# Nanobody mutations against a Saccostrea galectin-7-like protein

The target was a galectin-7-like protein from the oyster genus Saccostrea, possibly a single domain of it. The site was a patch of β-strands and adjoining loops that mixed hydrophobic, polar and acidic side chains.

Target sequence: MSREKPVPYSTRVPDGVVPGRSIIIKGMVTADDRFAINLKSGEEFGFHFNPRPSQGCVVMNHCQGGWGPEERIDGSMFQAGQPFEICIHVQPNEYLVFINQNPDPHYFNIRLFPLEKYDELHIDGSVEINEITYA

Starting nanobody, 116 residues: QVQLQESGGGLVQPGGSLRLSCAASGDVSSILVMGWYRQSPGKQRELVATIDSNGRTYHVYSVKGRFTISRENAKNAWYLQMNSLKPEDTGVYYCHAFDRGLRSSWGQGTQVTVSS

Folding the sequences together gives this model.
């Protein structure tokens, strides 16, 4: 309760999005349709992380004048009423995404450079944000 | 958790070379990415190079092929070969590991000084 943030939520990542940094988002899925965690610059999405509980998947992509090719992973851990923890760890050529307590990350190759341009954290959709931390 | 210890720093003239070493102990198999960072007086710590568990490397533009990160699997050791050193390379160099437990581990740093 004391750490809940309104959705849609946008913020400039403190100290920027640079290799070696982590963004940690704790929240709860509020409905089965979808939500997204994005790293943006204006209308461009350097990283789009889109859990879709109704489809049992997570879609990852970029957007620059249009969406790129989708990369899909299993998303069955995202269900309405379920809390989650997502860590996005930044490396020079990829994002490593850890979901909940799974020690094996999912990888997304960075498509838009310089990666530091995409330093707006944006969260939208059927989601409640309980805490955001940066490491 | 992982423990890191740097070595190999020192005083060198411009154009010289140094090789930094980083020895890792503890839960070394959990390491996903190793990196070298440096901090000059009055500045923030900045990335120099990374190497992942598959051996893929990245080097920042300012070291323009002068520096090479590498790994010696048998020794759980990582290296930064620094050639054609410039005064702007002066600083404390830190070894960094990011592991599957989502932890960052840092060494204590080794001083590199490039001056005539």
């Amino acid at each position: 309760m004391s750490r809940e943030k309104p959705v849609p939520y946008s913020t400039r990542v403190p100290d920027g999005v640079v290799p070696g940094r982590s963004i940690i988002i704790k929240g709860m899925v509020t409905a089965d349709d979808r939500f997204a965690i994005n790293l943006k610059s204006g209308e461009e999405f350097g990283f789009h992380f889109n859990p879709r509980p109704s489809q049992g998947c997570v879609v990852m992509n970029h957007c620059q004048g249009g969406w790129g090719p989708e990369e899909r992973i299993d998303g069955s851990m995202f269900q309405a009423g379920q809390p989650f923890e997502i860590c996005i760890h930044v490396q020079p050529n990829e994002y490593l995404v850890f979901i909940n307590q799974n020690p094996d990350p999912h990888y997304f190759n960075i498509r838009l450079f310089p990666l530091e341009k995409y330093d707006e954290l944006h969260i939208d959709g059927s989601v409640e944000i309980n805490e955001i931390t940066y490491a | 958790q992982v423990q890191l210890q740097e070595s190999g720093g020192g005083l060198v003239q411009p154009g010289g070379s140094l090789r930094l070493s980083c020895a890792a102990s503890g839960d070394v198999s959990s390491i996903l990415v190793m990196g070298w960072y440096r901090q000059s007086p009055g500045k923030q710590r900045e990335l120099v190079a990374t190497i992942d568990s598959n051996g893929r490397t990245y080097h920042v533009y300012s070291v323009k092929g002068r520096f090479t990160i590498s790994r010696e699997n048998a020794k759980n050791a990582w290296y930064l070969q620094m050639n054609s050193l410039k005064p702007e390379d002066t600083g404390v160099y830190y070894c960094h590991a990011f592991d599957r437990g989502l932890r960052s581990s840092w060494g204590q740093g080794t001083q590199v000084t490039v001056s005539s």

All structures and binding outcomes here were computed, and none was measured. Numbering runs sequentially along each chain and follows no antibody scheme. Each variant added one mutation to the incumbent, the best design up to that point, and was compared with it.

## 1. Leu102→Val

Binder Leu102, in CDR3, packed against target Cys87 and Phe98. The predicted verdict on Leu102→Val was that binding worsened. The variant had no reliable pose, but the shorter valine may have fallen short of this hydrophobic patch.

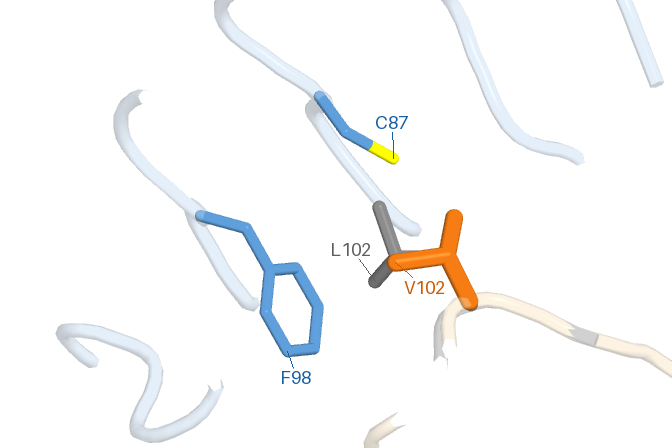
Leu102→Val overlaid on the earlier pose near target Cys87 and Phe98, with the old side chain gray, the new one orange and target residues blue. Each close-up shows one of several predicted models, with close polar atoms joined by dashes; the text goes by what most predictions agree on, which may be fewer bonds.

## 2. Phe98→Lys

The binder's own Phe98, in CDR3, lay against target His89 and Phe98. With Phe98→Lys, the modelled affinity fell. No dependable pose emerged. Replacing a ring with a flexible, charged chain probably sacrificed aromatic packing.

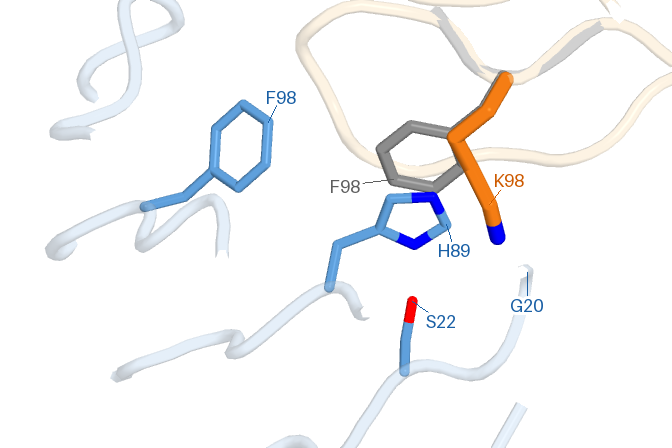
Phe98→Lys overlaid on the earlier pose, with target Ser22, His89 and Phe98.

## 3. Val33→His

Binder Val33, in CDR1, rested on target Gln91. Assessment of Val33→His suggested poorer binding. The complex could not be modelled with confidence, so crowding by the larger, more polar ring was only a possible cause.

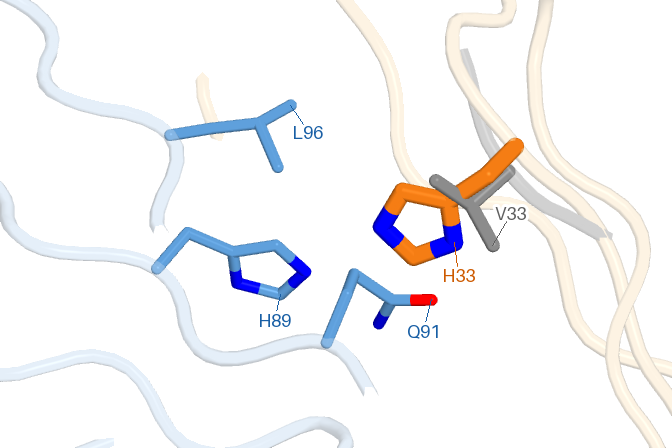
Val33→His beside target His89, Gln91 and Leu96.

## 4. Phe98→Trp

Binder Phe98, packed on target His89 and Phe98, became tryptophan. Predicted binding deteriorated relative to the incumbent, and the pose was uncertain. Aromatic character alone was apparently insufficient, perhaps because the larger indole did not fit.

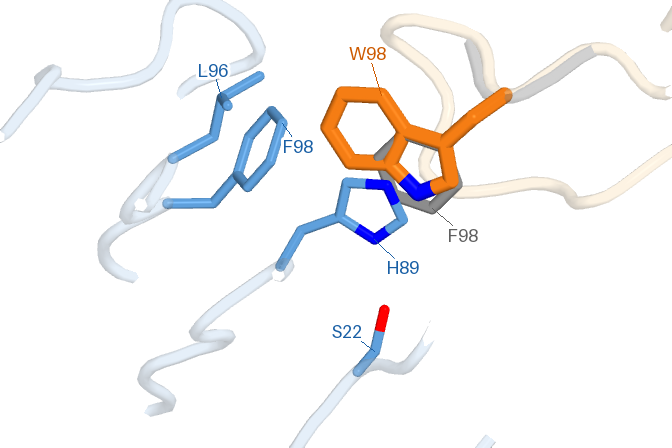
Phe98→Trp overlaid on the earlier pose, with target His89, Leu96 and Phe98.

## 5. Ser104→Asn

Binder Ser104, in CDR3, had no persistent contact with the target. The computed verdict on Ser104→Asn was improved binding, and the variant became the incumbent. The asparagine only grazed target Gly20, while binder Arg56 gained a hydrogen bond to target Asn109. So slight a local contact did not explain the gain, which may have been indirect.

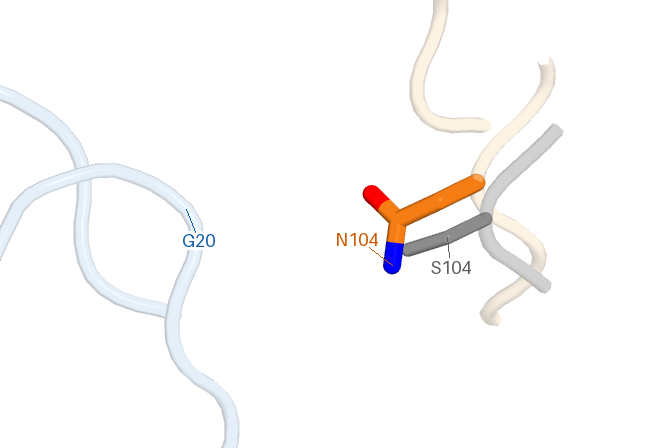
Ser104→Asn near target Gly20.

## 6. Asp52→Glu

Binder Asp52, in CDR2, sat close to the like charge of target Glu94. With Asp52→Glu, the expected affinity dropped. No trustworthy pose was found, though the longer side chain may have brought the two negative charges closer.

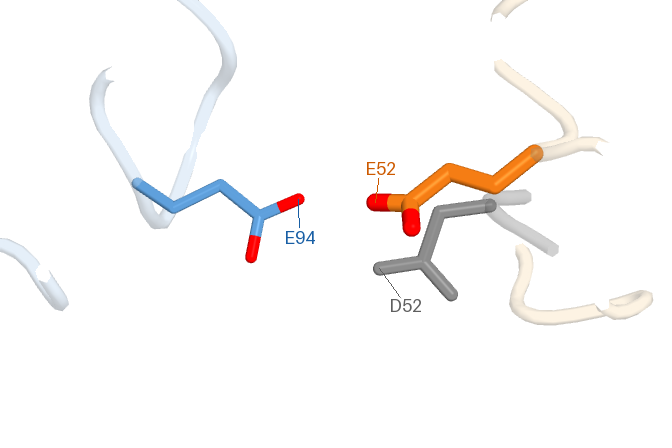
Asp52→Glu near target Glu94.

## 7. Phe98→Val

Here valine replaced the binder ring that lay on target His89 and Phe98. Modelling of Phe98→Val suggested much poorer binding and left the placement unresolved. Together with the lysine and tryptophan results, this implied a need for a flat ring of about phenylalanine's size.

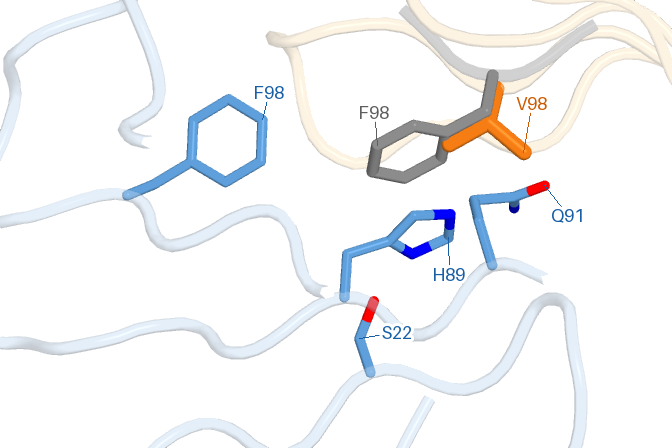
Phe98→Val overlaid on the earlier pose, with target His89, Gln91 and Phe98.

## 8. Leu102→Tyr

Binder Leu102, in contact with target Cys87 and Phe98, became tyrosine. Predicted binding improved greatly over the incumbent, and the mutation was carried forward alongside Asn104. Tyr102 packed on target Ile24, Glu85 and Cys87 and hydrogen-bonded to Glu85 and Gln101. A broad ring with a polar tip seemed to suit this hydrophobic surface with its polar rim.

The pose also shifted, which may have contributed. Binder Leu32 moved from target Pro105 to Pro103, binder Thr50 replaced Val33 against target Gln91, and binder Asp52 no longer sat close to target Glu94.

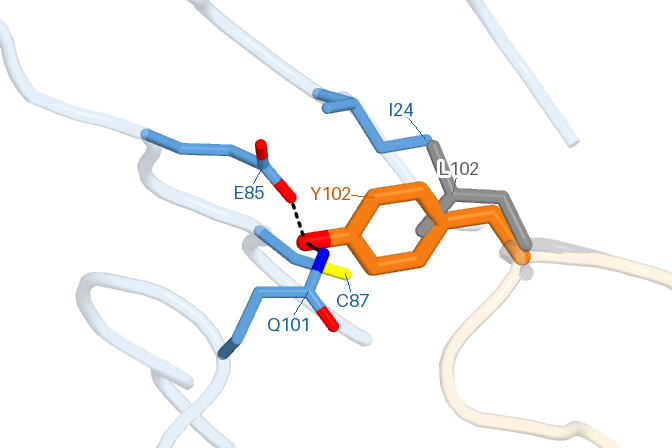
Leu102→Tyr with the old binder overlaid on the new pose, showing target Ile24, Glu85, Cys87 and Gln101.

## 9. Leu32→Ile

Binder Leu32, in CDR1, packed on target Phe98 and Pro103. The modelled verdict on Leu32→Ile was far worse binding. Isoleucine touched the same two residues, so the contacts did not account for the loss. Branching nearer the backbone may have strained the loop or spoiled the fit.

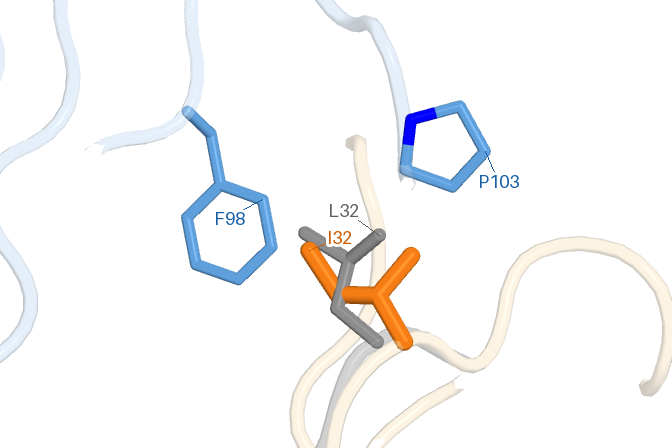
Leu32→Ile against target Phe98 and Pro103.

## 10. Tyr58→Asp

Binder Tyr58, in CDR2, leaned on target Pro92 and Asn93. With Tyr58→Asp, the predicted affinity rose, and this variant took over as incumbent. Aspartate kept both contacts and hydrogen-bonded to the side chain and backbone of Asn93. Binder His59 added a backbone hydrogen bond to Asn93, and binder Val60 and Arg56 gained packing on target Pro92 and Glu94, respectively. The smaller residue probably let this stretch settle closer, outweighing the like charge of nearby Glu94.

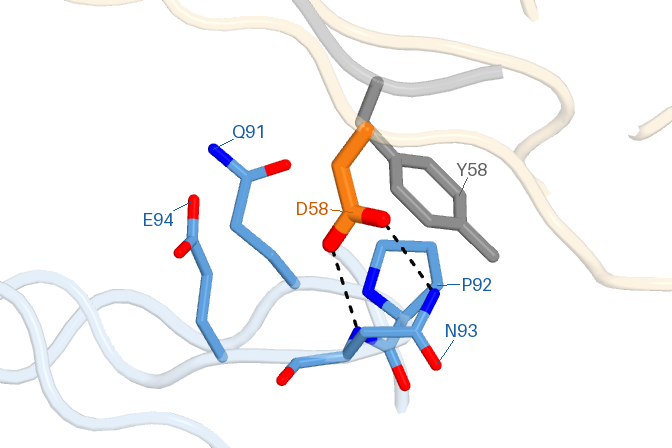
Tyr58→Asp beside target Pro92, Asn93 and Glu94.

## 11. Ser53→Glu

Binder Ser53, in CDR2, just brushed target Pro103. Evaluation of Ser53→Glu suggested essentially unchanged binding, so serine stayed. Glutamate made the same marginal contact, consistent with a position at the edge of the interface.

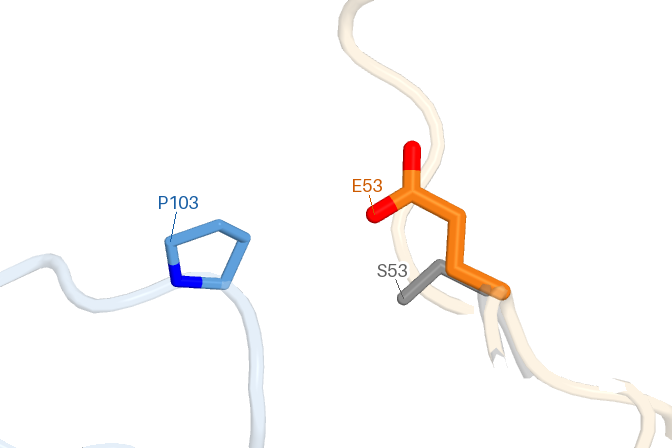
Ser53→Glu near target Pro103.

## 12. Tyr102→Trp

Binder Tyr102, which covered target Ile24, Glu85 and Cys87 and hydrogen-bonded to Glu85 and Gln101, became tryptophan. Computed binding held about steady, and the incumbent was kept. The indole retained the packing and the Glu85 bond, lost the Gln101 bond and reached target Phe98. The extra packing plausibly offset the missing bond.

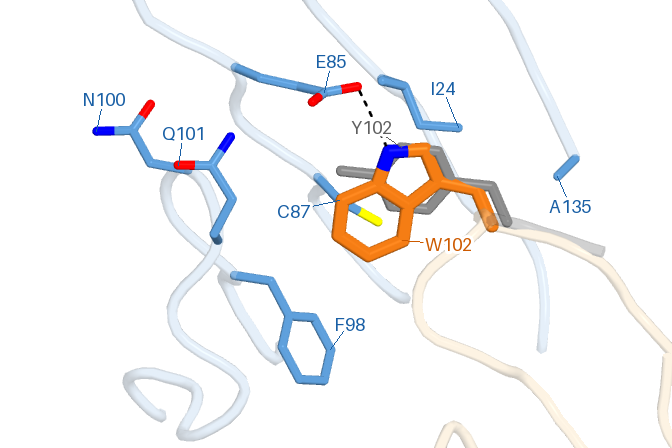
Tyr102→Trp among target Ile24, Glu85, Cys87, Phe98 and Gln101.

## 13. Arg56→Lys

Binder Arg56, in CDR2, packed on target Glu94 and Tyr107 and formed a salt bridge with Glu94. The predicted verdict on Arg56→Lys was steady binding, and arginine remained. Lysine preserved the salt bridge and the Tyr107 contact, so the guanidinium group appeared dispensable.

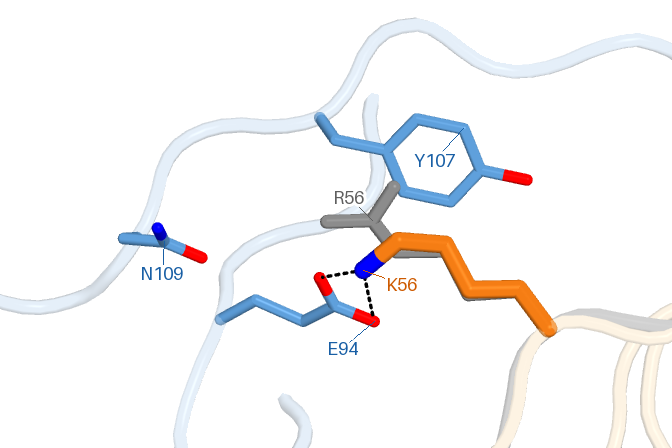
Arg56→Lys with target Glu94, Tyr107 and Asn109.

## 14. Tyr102→Val

Binder Tyr102 spanned target Ile24, Glu85 and Cys87, with hydrogen bonds to Glu85 and Gln101. With Tyr102→Val, the modelled affinity declined. Valine touched only Ile24 and made neither bond. Like the earlier valine at this position, it was probably too small and nonpolar to use the whole patch.

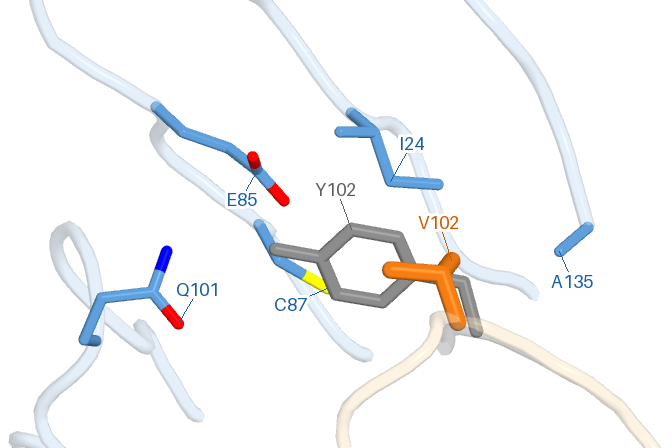
Tyr102→Val with target Ile24, Glu85, Cys87 and Gln101.

## 15. Asn54→Asp

Binder Asn54, in CDR2, hydrogen-bonded to target Asp104 and Tyr107. Calculations on Asn54→Asp suggested weaker binding. Both bonds disappeared, and the new carboxylate lay near that of Asp104. Binder Asp52, Arg56 and Tyr102 also lost contacts with target Tyr107, Glu94 and Gln101, respectively. Exchanging a hydrogen-bond donor for a repelling charge likely loosened the wider interface.

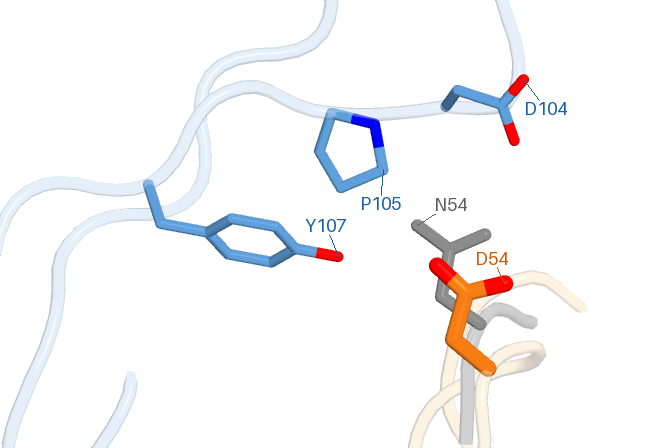
Asn54→Asp near target Asp104, Pro105 and Tyr107.

## 16. Arg56→Tyr

Binder Arg56, salt-bridged to target Glu94 and packed on it and Tyr107, became tyrosine. Expected binding stayed level with the incumbent, which was retained. Tyrosine kept only the Tyr107 packing, suggesting that the salt bridge contributed little net benefit.

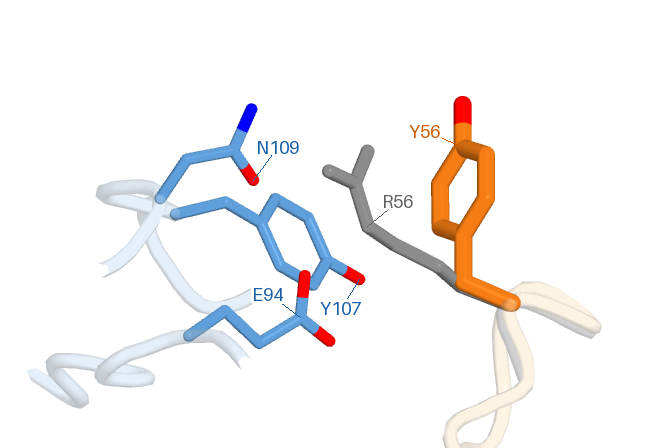
Arg56→Tyr with target Glu94, Tyr107 and Asn109.

## 17. Arg56→Asn

Asparagine replaced the binder arginine that engaged target Glu94 and Tyr107. The computed verdict on Arg56→Asn was little change, and it was not adopted. Asparagine hydrogen-bonded to Glu94 and packed on Tyr107. Every residue tried here touched Tyr107, so that contact may have mattered more than charge.

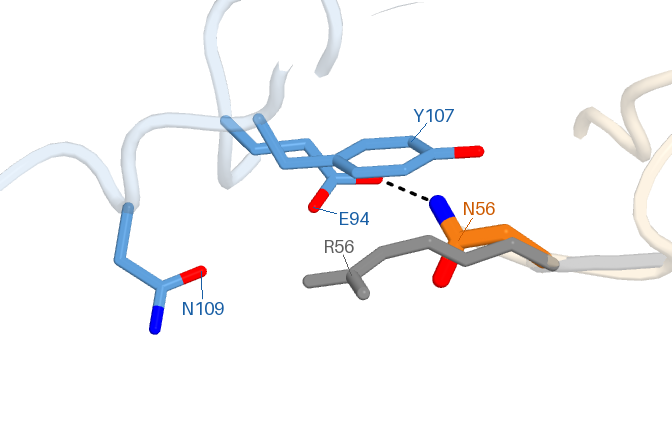
Arg56→Asn with target Glu94, Tyr107 and Asn109.

## The best design and what the target favored

The best design was variant 10, carrying Ser104→Asn, Leu102→Tyr and Tyr58→Asp. It was predicted to bind far better than the starting nanobody, and its interface was modelled with confidence.

Final sequence: QVQLQESGGGLVQPGGSLRLSCAASGDVSSILVMGWYRQSPGKQRELVATIDSNGRTDHVYSVKGRFTISRENAKNAWYLQMNSLKPEDTGVYYCHAFDRGYRNSWGQGTQVTVSS

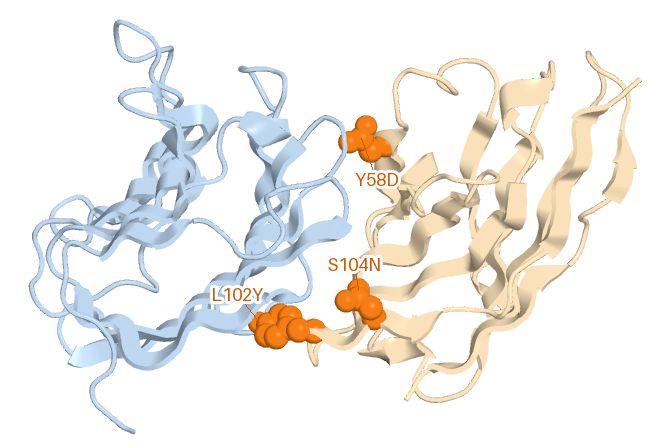
The final complex, with the target pale blue, the binder pale orange and side chains that differ from the start shown as orange spheres.

The predictions favored a hydrophobic core built from three binder positions. Position 102 preferred a large aromatic, tyrosine or tryptophan, able to cover target Ile24 and Cys87 and donate a hydrogen bond to Glu85. Position 98, finally seated on target Ser22, Cys87 and His89, did best as phenylalanine, although its alternatives were tried only before the pose shifted. Position 32 favored leucine against target Phe98 and Pro103.

Around that core, the models favored short polar side chains in CDR2: aspartate at binder position 58 to bond with target Asn93, and neutral asparagine at 54 to bond with target Asp104 and Tyr107. Binder positions 53 and 56 tolerated every substitution tried, and Asn104 helped for unclear reasons.

The predictions argued against β-branched residues at binder positions 32, 98 and 102, lysine or tryptophan at 98 and, in the earlier pose, histidine at 33 or glutamate at 52. A new negative charge near the target's acidic residues was disfavored where it cost hydrogen bonds, as at 54, but favored where it added them, as at 58.